A phenylalanine, lying in a strand between an asparagine and a loop, marks the binding site on this target, a DUF4183 domain-containing protein from Bacillaceae. The binder is an 88-residue minibinder. All the structures and binding outcomes here come from prediction, and none has been measured.

The target sequence: MNNNFCYCPPVPPTPPPPSNVLKAETSQYTAISDGVKTVYTNQDKVPEYSTSDILNPNDVSYINLFINGILQPATIYNVQPGSLQLLVDQSDIPRNGVPIILQFIKILSN

The starting binder: GSITQIKVGNYSLFADEDKNLMSVIDEKTGTFFLILEKDGKLYLLVTPISGSSTAELYPLTKEELKEKVEELFKDNPELAEEIKKLIS

The predicted pose of the binder on its target:
């Protein structure tokens, strides 16, 4: 019955009324696998496909890792400021040319 | 493990039940719908992956999440049912 408010799709930027939704800002670090490395740093950043370095996990609300566009479980990687380590066996290292994407999510709270 | 990959129209569902992962991508818009758990609470994250942008995070109970899924994917009832099965 309340679908009419949901139906303000691709309409000009009218701020939504207050709701139980939380707004967040995202940023992205992108690197390309060489088929062998398991540790990625800010020096591996592809600037054209990145909007940030590898951020401090304590400064963001959530972190997603995508390998070849596929979301990865948090148990197979570790993030520190400027460093991403894949916790995978050699047989599971992403193949050469595969994109490695960290998405950083910062919830905007008031 | 128990991997589910389903394509319905422009949507692609990927789930790995052993790792408790579920995502849906609207390939027409590049929008991801992710189910996250943090501190024992469930969230639906709706986000593009296109550099810096704005995303929405919905804190929902499991039943509210099922209702939200039915609303979001009402034009694709097969997809909605598959997602609801995975929420269990």
């Amino acid at each position: 019955m309340n679908n009419n408010f949901c139906y303000c799709p691709p309409v000009p930027p009218t701020p939504p009324p207050p709701s139980n939704v939380l707004k967040a800002e995202t940023s992205q670090y992108t690197a390309i696998s060489d088929g062998v490395k398991t540790v990625y740093t800010n020096q591996d950043k592809v600037p054209e496909y990145s909007t940030s370095d590898i951020l401090n996990p304590n400064d963001v609300s959530y972190i997603n890792l995508f390998i070849n566009g596929i979301l990865q479980p948090a148990t197979i990687y570790n993030v520190q400021p400027g460093s991403l380590q894949l916790l995978v066996d050699q047989s599971d290292i992403p193949r050469n040319g595969v994109p490695i994407i960290l998405q950083f999510i910062k919830i905007l709270s008031n | 493990g128990s991997i589910t990959q389903i394509k319905v129209g422009n949507y692609s569902l990927f789930a790995d039940e052993d790792k408790n992962l579920m995502s849906v991508i609207d390939e027409k818009t590049g929008t991801f719908f992710l189910i996250l758990e943090k501190d024992g609470k469930l969230y639906l994250l709706v986000t593009p992956i296109s550099g810096s942008s704005t995303a929405e995070l919905y804190p929902l109970t499991k039943e509210e999440l099922k209702e939200k899924v039915e609303e979001l994917f009402k034009d694709n009832p097969e997809l909605a049912e598959e997602i609801k099965k995975l929420i269990s």

That phenylalanine is the target's Phe66, and the loop carries Ile70, Leu71 and Pro73. Across the site, the binder's sixth strand pairs, backbone to backbone, with the target's Leu22, Ala24 and Thr26. Every replacement is made in the binder, on the best design so far.

The first round combines leucine 21 to valine, alanine 55 to glycine, leucine 57 to tyrosine and proline 59 to alanine, and computed binding is far weaker. No reliable complex emerges. The binder's Ala55 and Leu57 had paired with the target's Ala24 and Leu22. A flexible glycine and a bulky tyrosine could both upset that pairing, but no single replacement can be blamed.

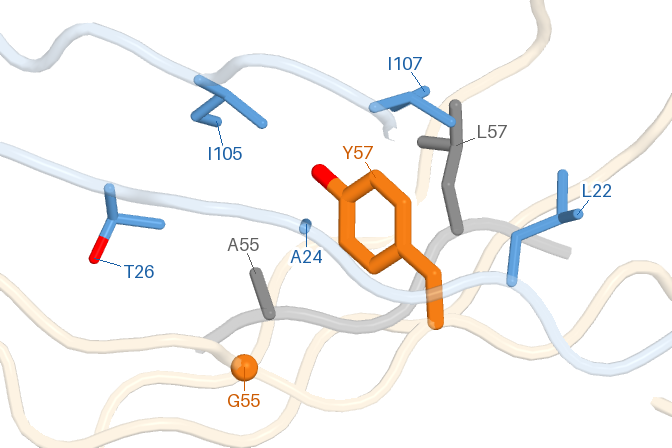
Leucine 57 to tyrosine and alanine 55 to glycine near the target's Leu22, Ala24 and Ile107, with old side chains gray, new ones orange and target residues blue. Here and below, any dashes link polar atoms that lie close in one sampled model; the discussion ignores those that don't recur across predictions.

Following lysine 19 to phenylalanine and glutamate 71 to histidine, predicted binding is essentially unaltered, and neither is kept. The binder's Lys19, in a loop, had rested on the target's Pro73, whereas the phenylalanine finds no steady partner. Binder position 71, in a helix, has none before or after. The pose shifts, trading some contacts for others.

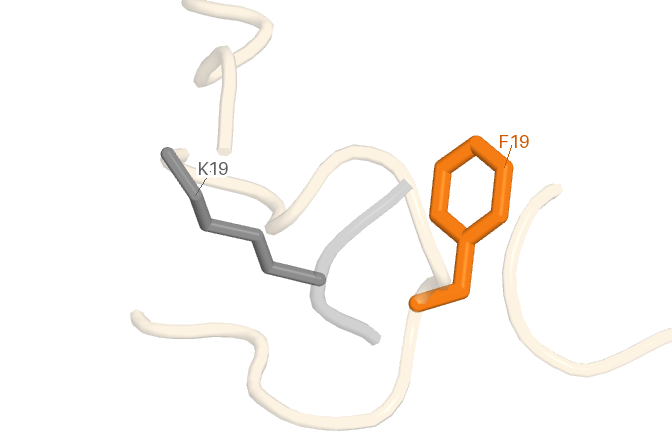
Lysine 19 to phenylalanine, with the old binder laid onto the new pose and no target residue near enough to draw.

It seems that lysine 19 to methionine with leucine 57 to phenylalanine is highly unfavorable to predicted binding. The binder has no convincing placement. Since losing its Lys19 was just tolerated, suspicion falls on the ring at 57, where leucine had fitted against the target's Leu22 and Ile107.

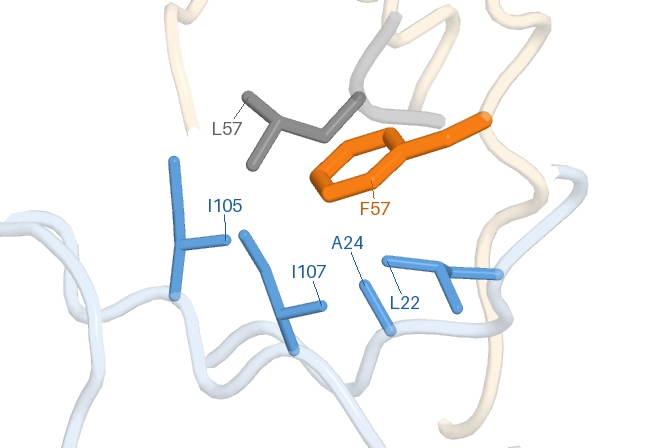
Leucine 57 to phenylalanine beside the target's Leu22, Ala24 and Ile107.

Grafting on phenylalanine 14 to tyrosine, leucine 36 to glutamine, lysine 38 to arginine and glutamate 56 to valine greatly loosens the modelled grip. No dependable pose remains. The first two add polarity where the binder met the target's Ile70 and Tyr62, and valine cannot keep Glu56's salt bridge to the target's Lys23. Any of these might contribute, while the binder's Lys38 had only grazed the target.

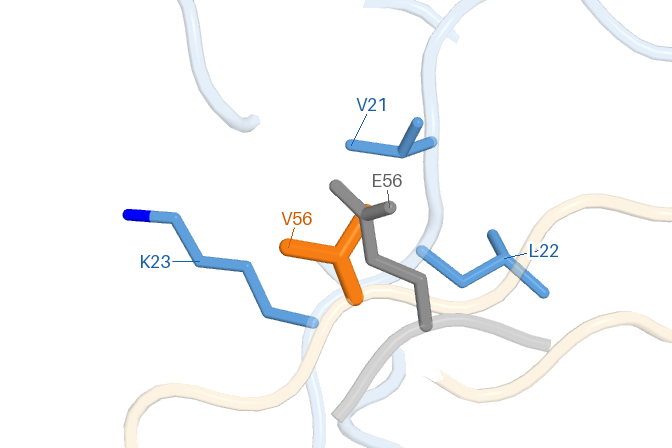
Glutamate 56 to valine beside the target's Val21, Leu22 and Lys23.

Let's talk about phenylalanine 14 to isoleucine with leucine 21 to valine. The pair helps predicted binding greatly and is carried forward. The binder settles differently: position 14, in its second strand, moves from the target's Ile70 to Leu71 and Pro73, while position 21, in its third, leaves that loop for the target's Tyr62. The binder's Ile25 now lies on the target's Phe66 and Leu71, although hydrogen bonds to the target's Gln103 are lost. The smaller, branched side chains plausibly let the sheet seat better, though their shares cannot be separated.

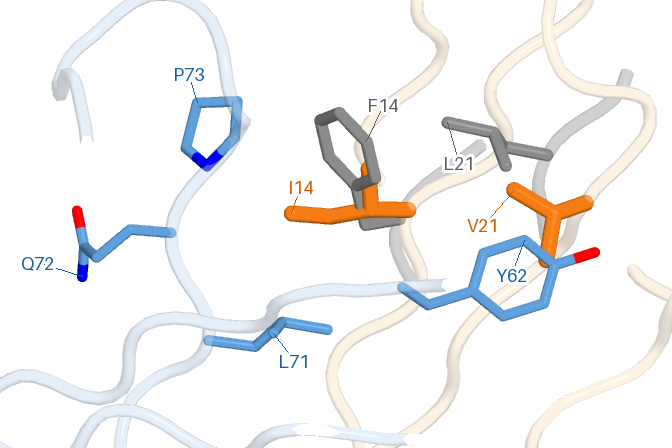
Leucine 21 to valine and phenylalanine 14 to isoleucine near the target's Tyr62, Leu71 and Pro73, with the old binder laid onto the new pose.

For isoleucine 3 to proline with leucine 57 to phenylalanine, computed binding is far weaker. The complex is no longer well defined. The binder's Ile3 had no steady target contact, but proline lacks a backbone NH and could disrupt the first strand. Once again, a ring also displaces the binder's Leu57, now nestled against the target's Leu22 and Ala24.

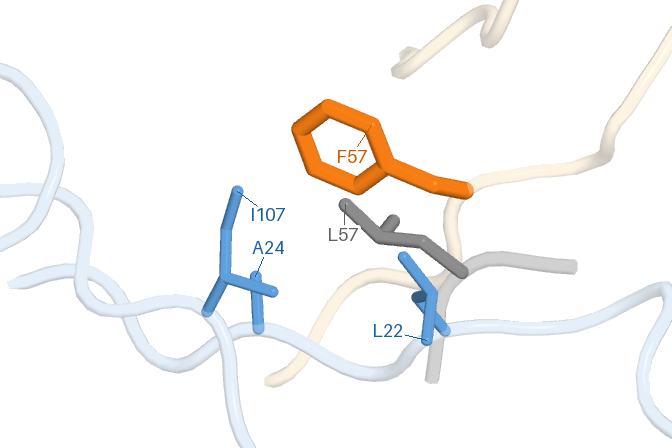
Leucine 57 to phenylalanine near the target's Leu22, Ala24 and Ile107.

After glutamine 5 to arginine and glutamate 27 to aspartate, predicted binding is sharply reduced. No trustworthy pose is found. The binder's Gln5 had leaned on the target's Pro73, and its Glu27 had brushed the target's Gly69 and Ile70. A long, charged arginine may suit that greasy loop poorly, but such modest contacts hardly explain the size of the loss.

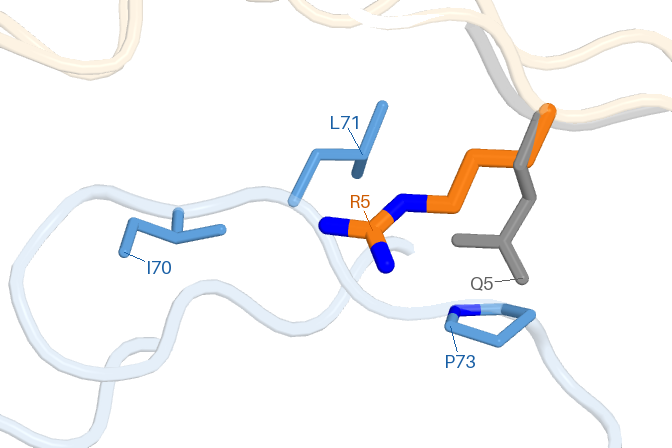
Glutamine 5 to arginine near the target's Ile70, Leu71 and Pro73, with the variant laid onto the earlier pose.

Together, glutamine 5 to methionine, serine 12 to threonine, serine 50 to asparagine and glycine 51 to lysine seem favorable to predicted binding, and all are kept. The binder's Met5 and Lys51 make only glancing contact, and its Thr12 nothing steady. The clearer change is in the loop before the sixth strand, where Asn50 and Ser52 gain backbone hydrogen bonds with the target's Gln28, and Ile49 reaches the target's Ile101. Replacing glycine may steady this loop, though no variant tests that alone.

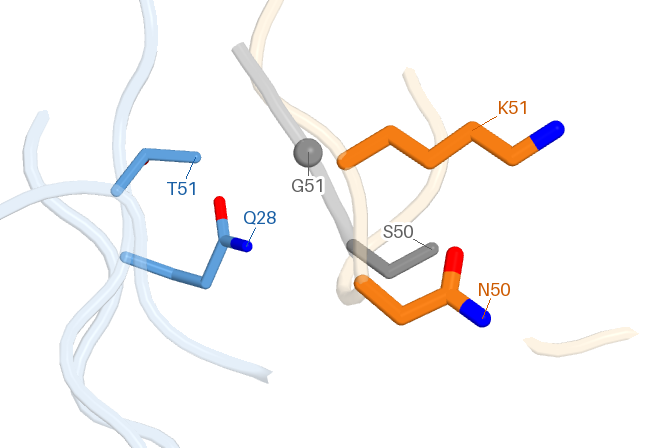
Glycine 51 to lysine and serine 50 to asparagine near the target's Gln28 and Thr51.

Introducing tyrosine 43 to threonine and glutamate 56 to isoleucine greatly loosens the modelled grip. The binder cannot be placed with confidence. Its Tyr43, in the fifth strand, had hydrogen-bonded to the backbone of the target's Asn20 and covered the target's Leu22, and threonine is probably too short for either job. The binder's Glu56 was making little contact, but its replacement may also count.

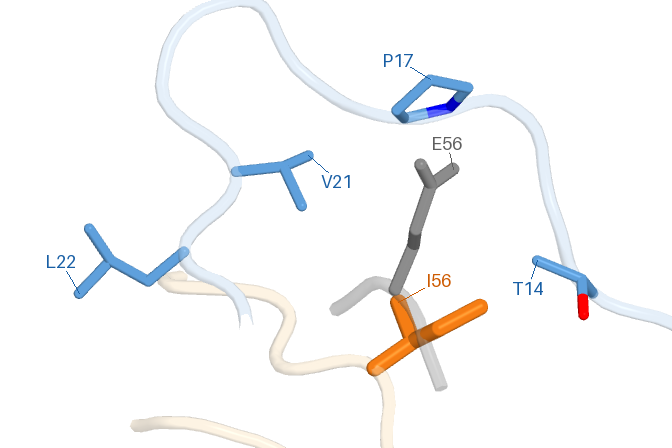
Glutamate 56 to isoleucine near the target's Pro17, Val21 and Leu22.

Now consider isoleucine 25 to asparagine with phenylalanine 32 to leucine. These help predicted binding and are carried forward. The binder's Asn25 still lies against the target's Phe66 and Leu71, and adds a hydrogen bond to the Leu71 backbone. In the fourth strand, Leu32 keeps the old ring's contacts with the target's Asn64, Phe66 and Leu71 but gives up Gln103 and Ile105. The binder's Ser23 gains a hydrogen bond to the target's Asn64. A polar group seems welcome on this greasy patch when it has a partner, though the gain belongs to the pair.

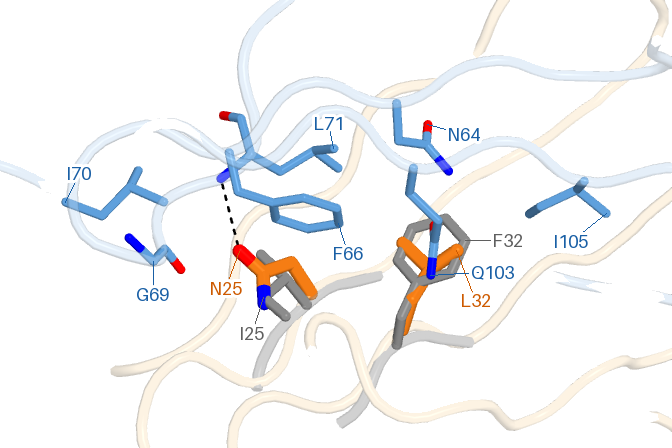
Phenylalanine 32 to leucine and isoleucine 25 to asparagine near the target's Asn64, Phe66 and Leu71.

With leucine 36 to tyrosine and serine 52 to aspartate, computed binding is about the same, so neither stays. The binder's Tyr36 keeps the target's Ile107 but exchanges Tyr62 for Leu22. The binder's Asp16 and Lys19 take up the target's Tyr62, perhaps compensating. Aspartate preserves the serine's backbone hydrogen bond with the target's Gln28 and its contact with the target's Thr51.

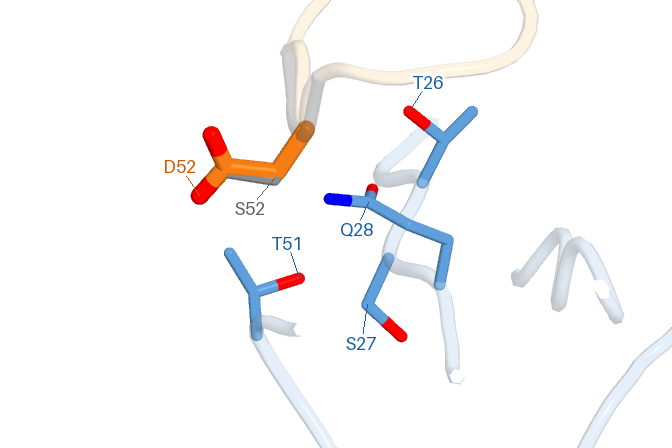
Serine 52 to aspartate near the target's Thr26, Gln28 and Thr51.

Following asparagine 50 to histidine, alanine 55 to isoleucine, glutamate 56 to phenylalanine and leucine 57 to isoleucine, predicted binding is little changed, and none is adopted. Binder positions 50, 55 and 57 retain their backbone hydrogen bonds, which probably explains the tolerance. The new Phe56 lies on the target's Val21 and Lys23, while Ile57 holds the target's Leu22 but loses its side-chain contact with Ala24.

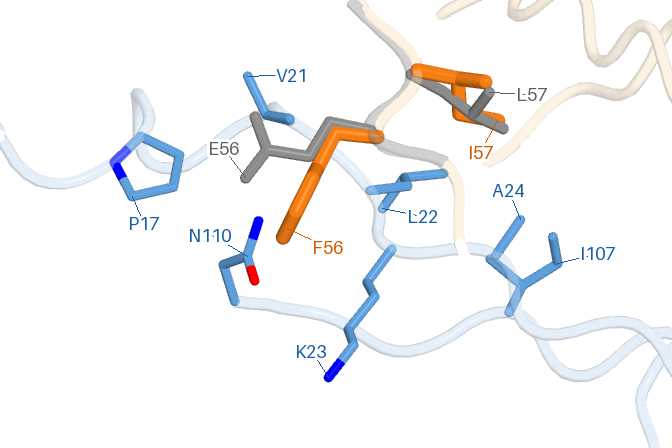
Leucine 57 to isoleucine and glutamate 56 to phenylalanine along the target's Val21 to Ala24.

It appears that leucine 36 to phenylalanine with glutamate 56 to valine is highly unfavorable to predicted binding. The binder's Phe36 still meets the target's Tyr62 and Ile107, and its Val56 touches the target's Val21. The pose shifts, however, and the binder's Met5, Thr12 and Ile14 lose their respective holds on the target's Pro73, Leu71 and Gln72, with new contacts forming largely on Ile70. Since tyrosine was tolerated at 36, bulk alone is an unlikely explanation.

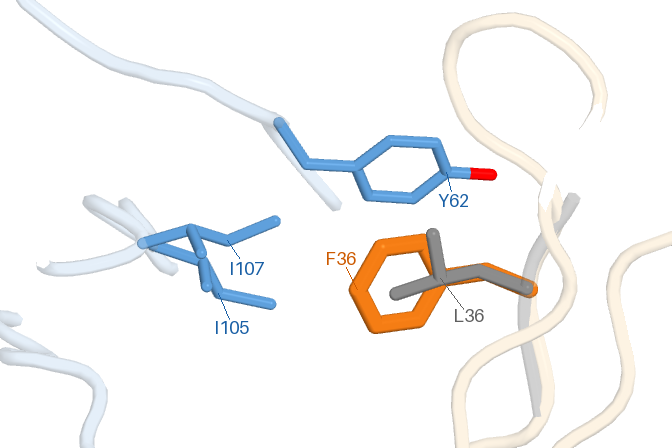
Leucine 36 to phenylalanine near the target's Tyr62, Ile105 and Ile107, with the old binder laid onto the new pose.

Grafting on valine 21 to methionine, threonine 47 to serine, glutamate 56 to tyrosine and proline 59 to lysine greatly loosens the modelled grip. The binder's Met21 stays on the target's Tyr62, and its Ser47 trades packing on the target's Thr26 for a hydrogen bond to Gln103. Its Tyr56 meets the target's Val21, and its Lys59 pairs with the backbone of the target's Asn20. Meanwhile the binder's Lys41 contact and Tyr43 hydrogen bond with that asparagine disappear. Those losses may matter, but the contacts do not clearly account for the drop.

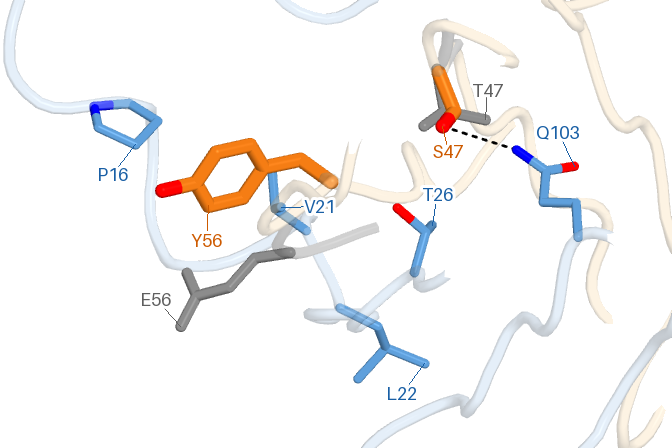
Glutamate 56 to tyrosine and threonine 47 to serine near the target's Val21, Thr26 and Gln103, with the old binder laid onto the new pose.

Let's turn to leucine 34 to arginine with serine 52 to threonine. They hurt predicted binding badly. No credible complex forms. The binder's Leu34, in the fourth strand, had sat against the target's Tyr62 and Ile105, where burying a charge should be costly. That is the likelier cause, since binder position 52 accepted aspartate, although threonine's branching could also strain the loop.

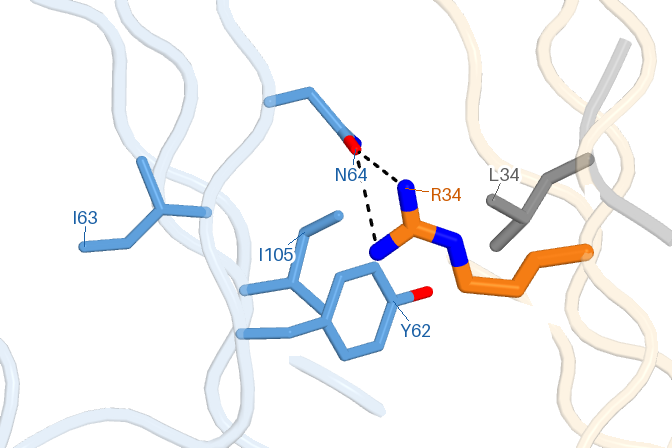
Leucine 34 to arginine near the target's Tyr62, Asn64 and Ile105.

For glutamate 27 to leucine with serine 53 to asparagine, computed binding is practically unaltered, and neither is retained. The binder's Leu27 adds the target's Gly69 to the existing loop contact with Ile70. Its Asn53 keeps the backbone pairing with the target's Thr26 but loses the serine's side-chain hydrogen bond, so gain and loss may cancel.

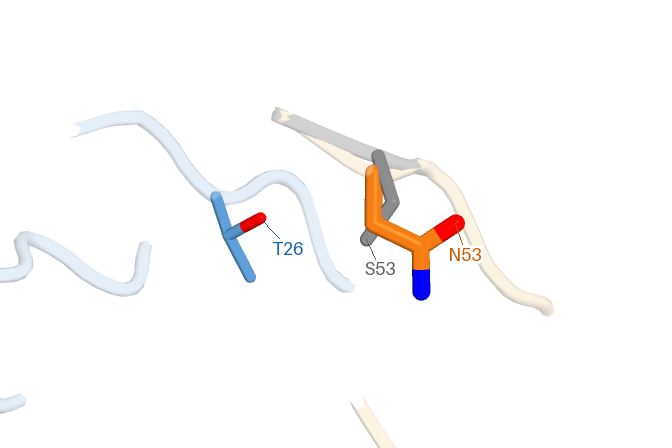
Serine 53 to asparagine beside the target's Thr26.

The best design overall is the one from round ten, which also carries the replacements from rounds five and eight. It is predicted to bind far better than the start, with a confidently modelled interface.

Its sequence: GSITMIKVGNYTLIADEDKNVMSVNDEKTGTLFLILEKDGKLYLLVTPINKSSTAELYPLTKEELKEKVEELFKDNPELAEEIKKLIS

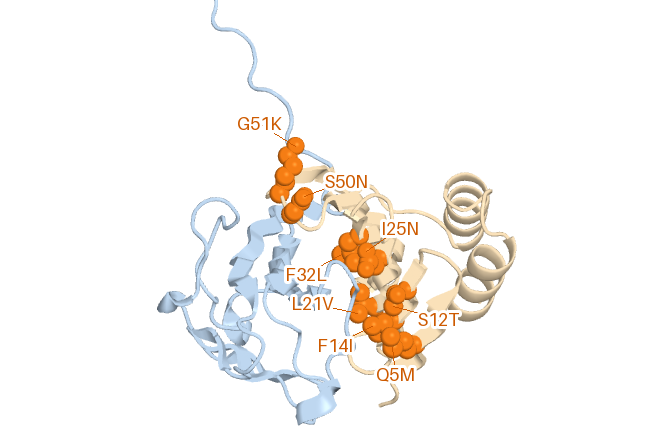
The whole final complex, with the target pale blue, the binder pale orange and side chains that differ from the start as orange spheres.

For this target, the predictions favor a strand that pairs through binder positions 53, 55 and 57 with the target's Thr26, Ala24 and Leu22, with leucine or isoleucine at 57. That pairing is flanked by backbone hydrogen bonds from the binder's 50 and 52 to the target's Gln28, and by the binder's Tyr43 reaching the target's Asn20. Across the sheet they favor aliphatic side chains: the binder's Ile14 on the target's Leu71 and Pro73, Leu32 and Ile49 on Phe66, and Val21, Leu34 and Leu36 on Tyr62. Small polar residues fit where they have partners, as the binder's Ser23 and Asn25 do in the target's Asn64 and Leu71 backbone.

The predictions argue most consistently against an aromatic ring at binder position 57. They also counsel against arginine at 5 or 34, a short side chain at 43, and valine or isoleucine at 56. Each was tested only alongside other replacements, so these cautions remain inferences.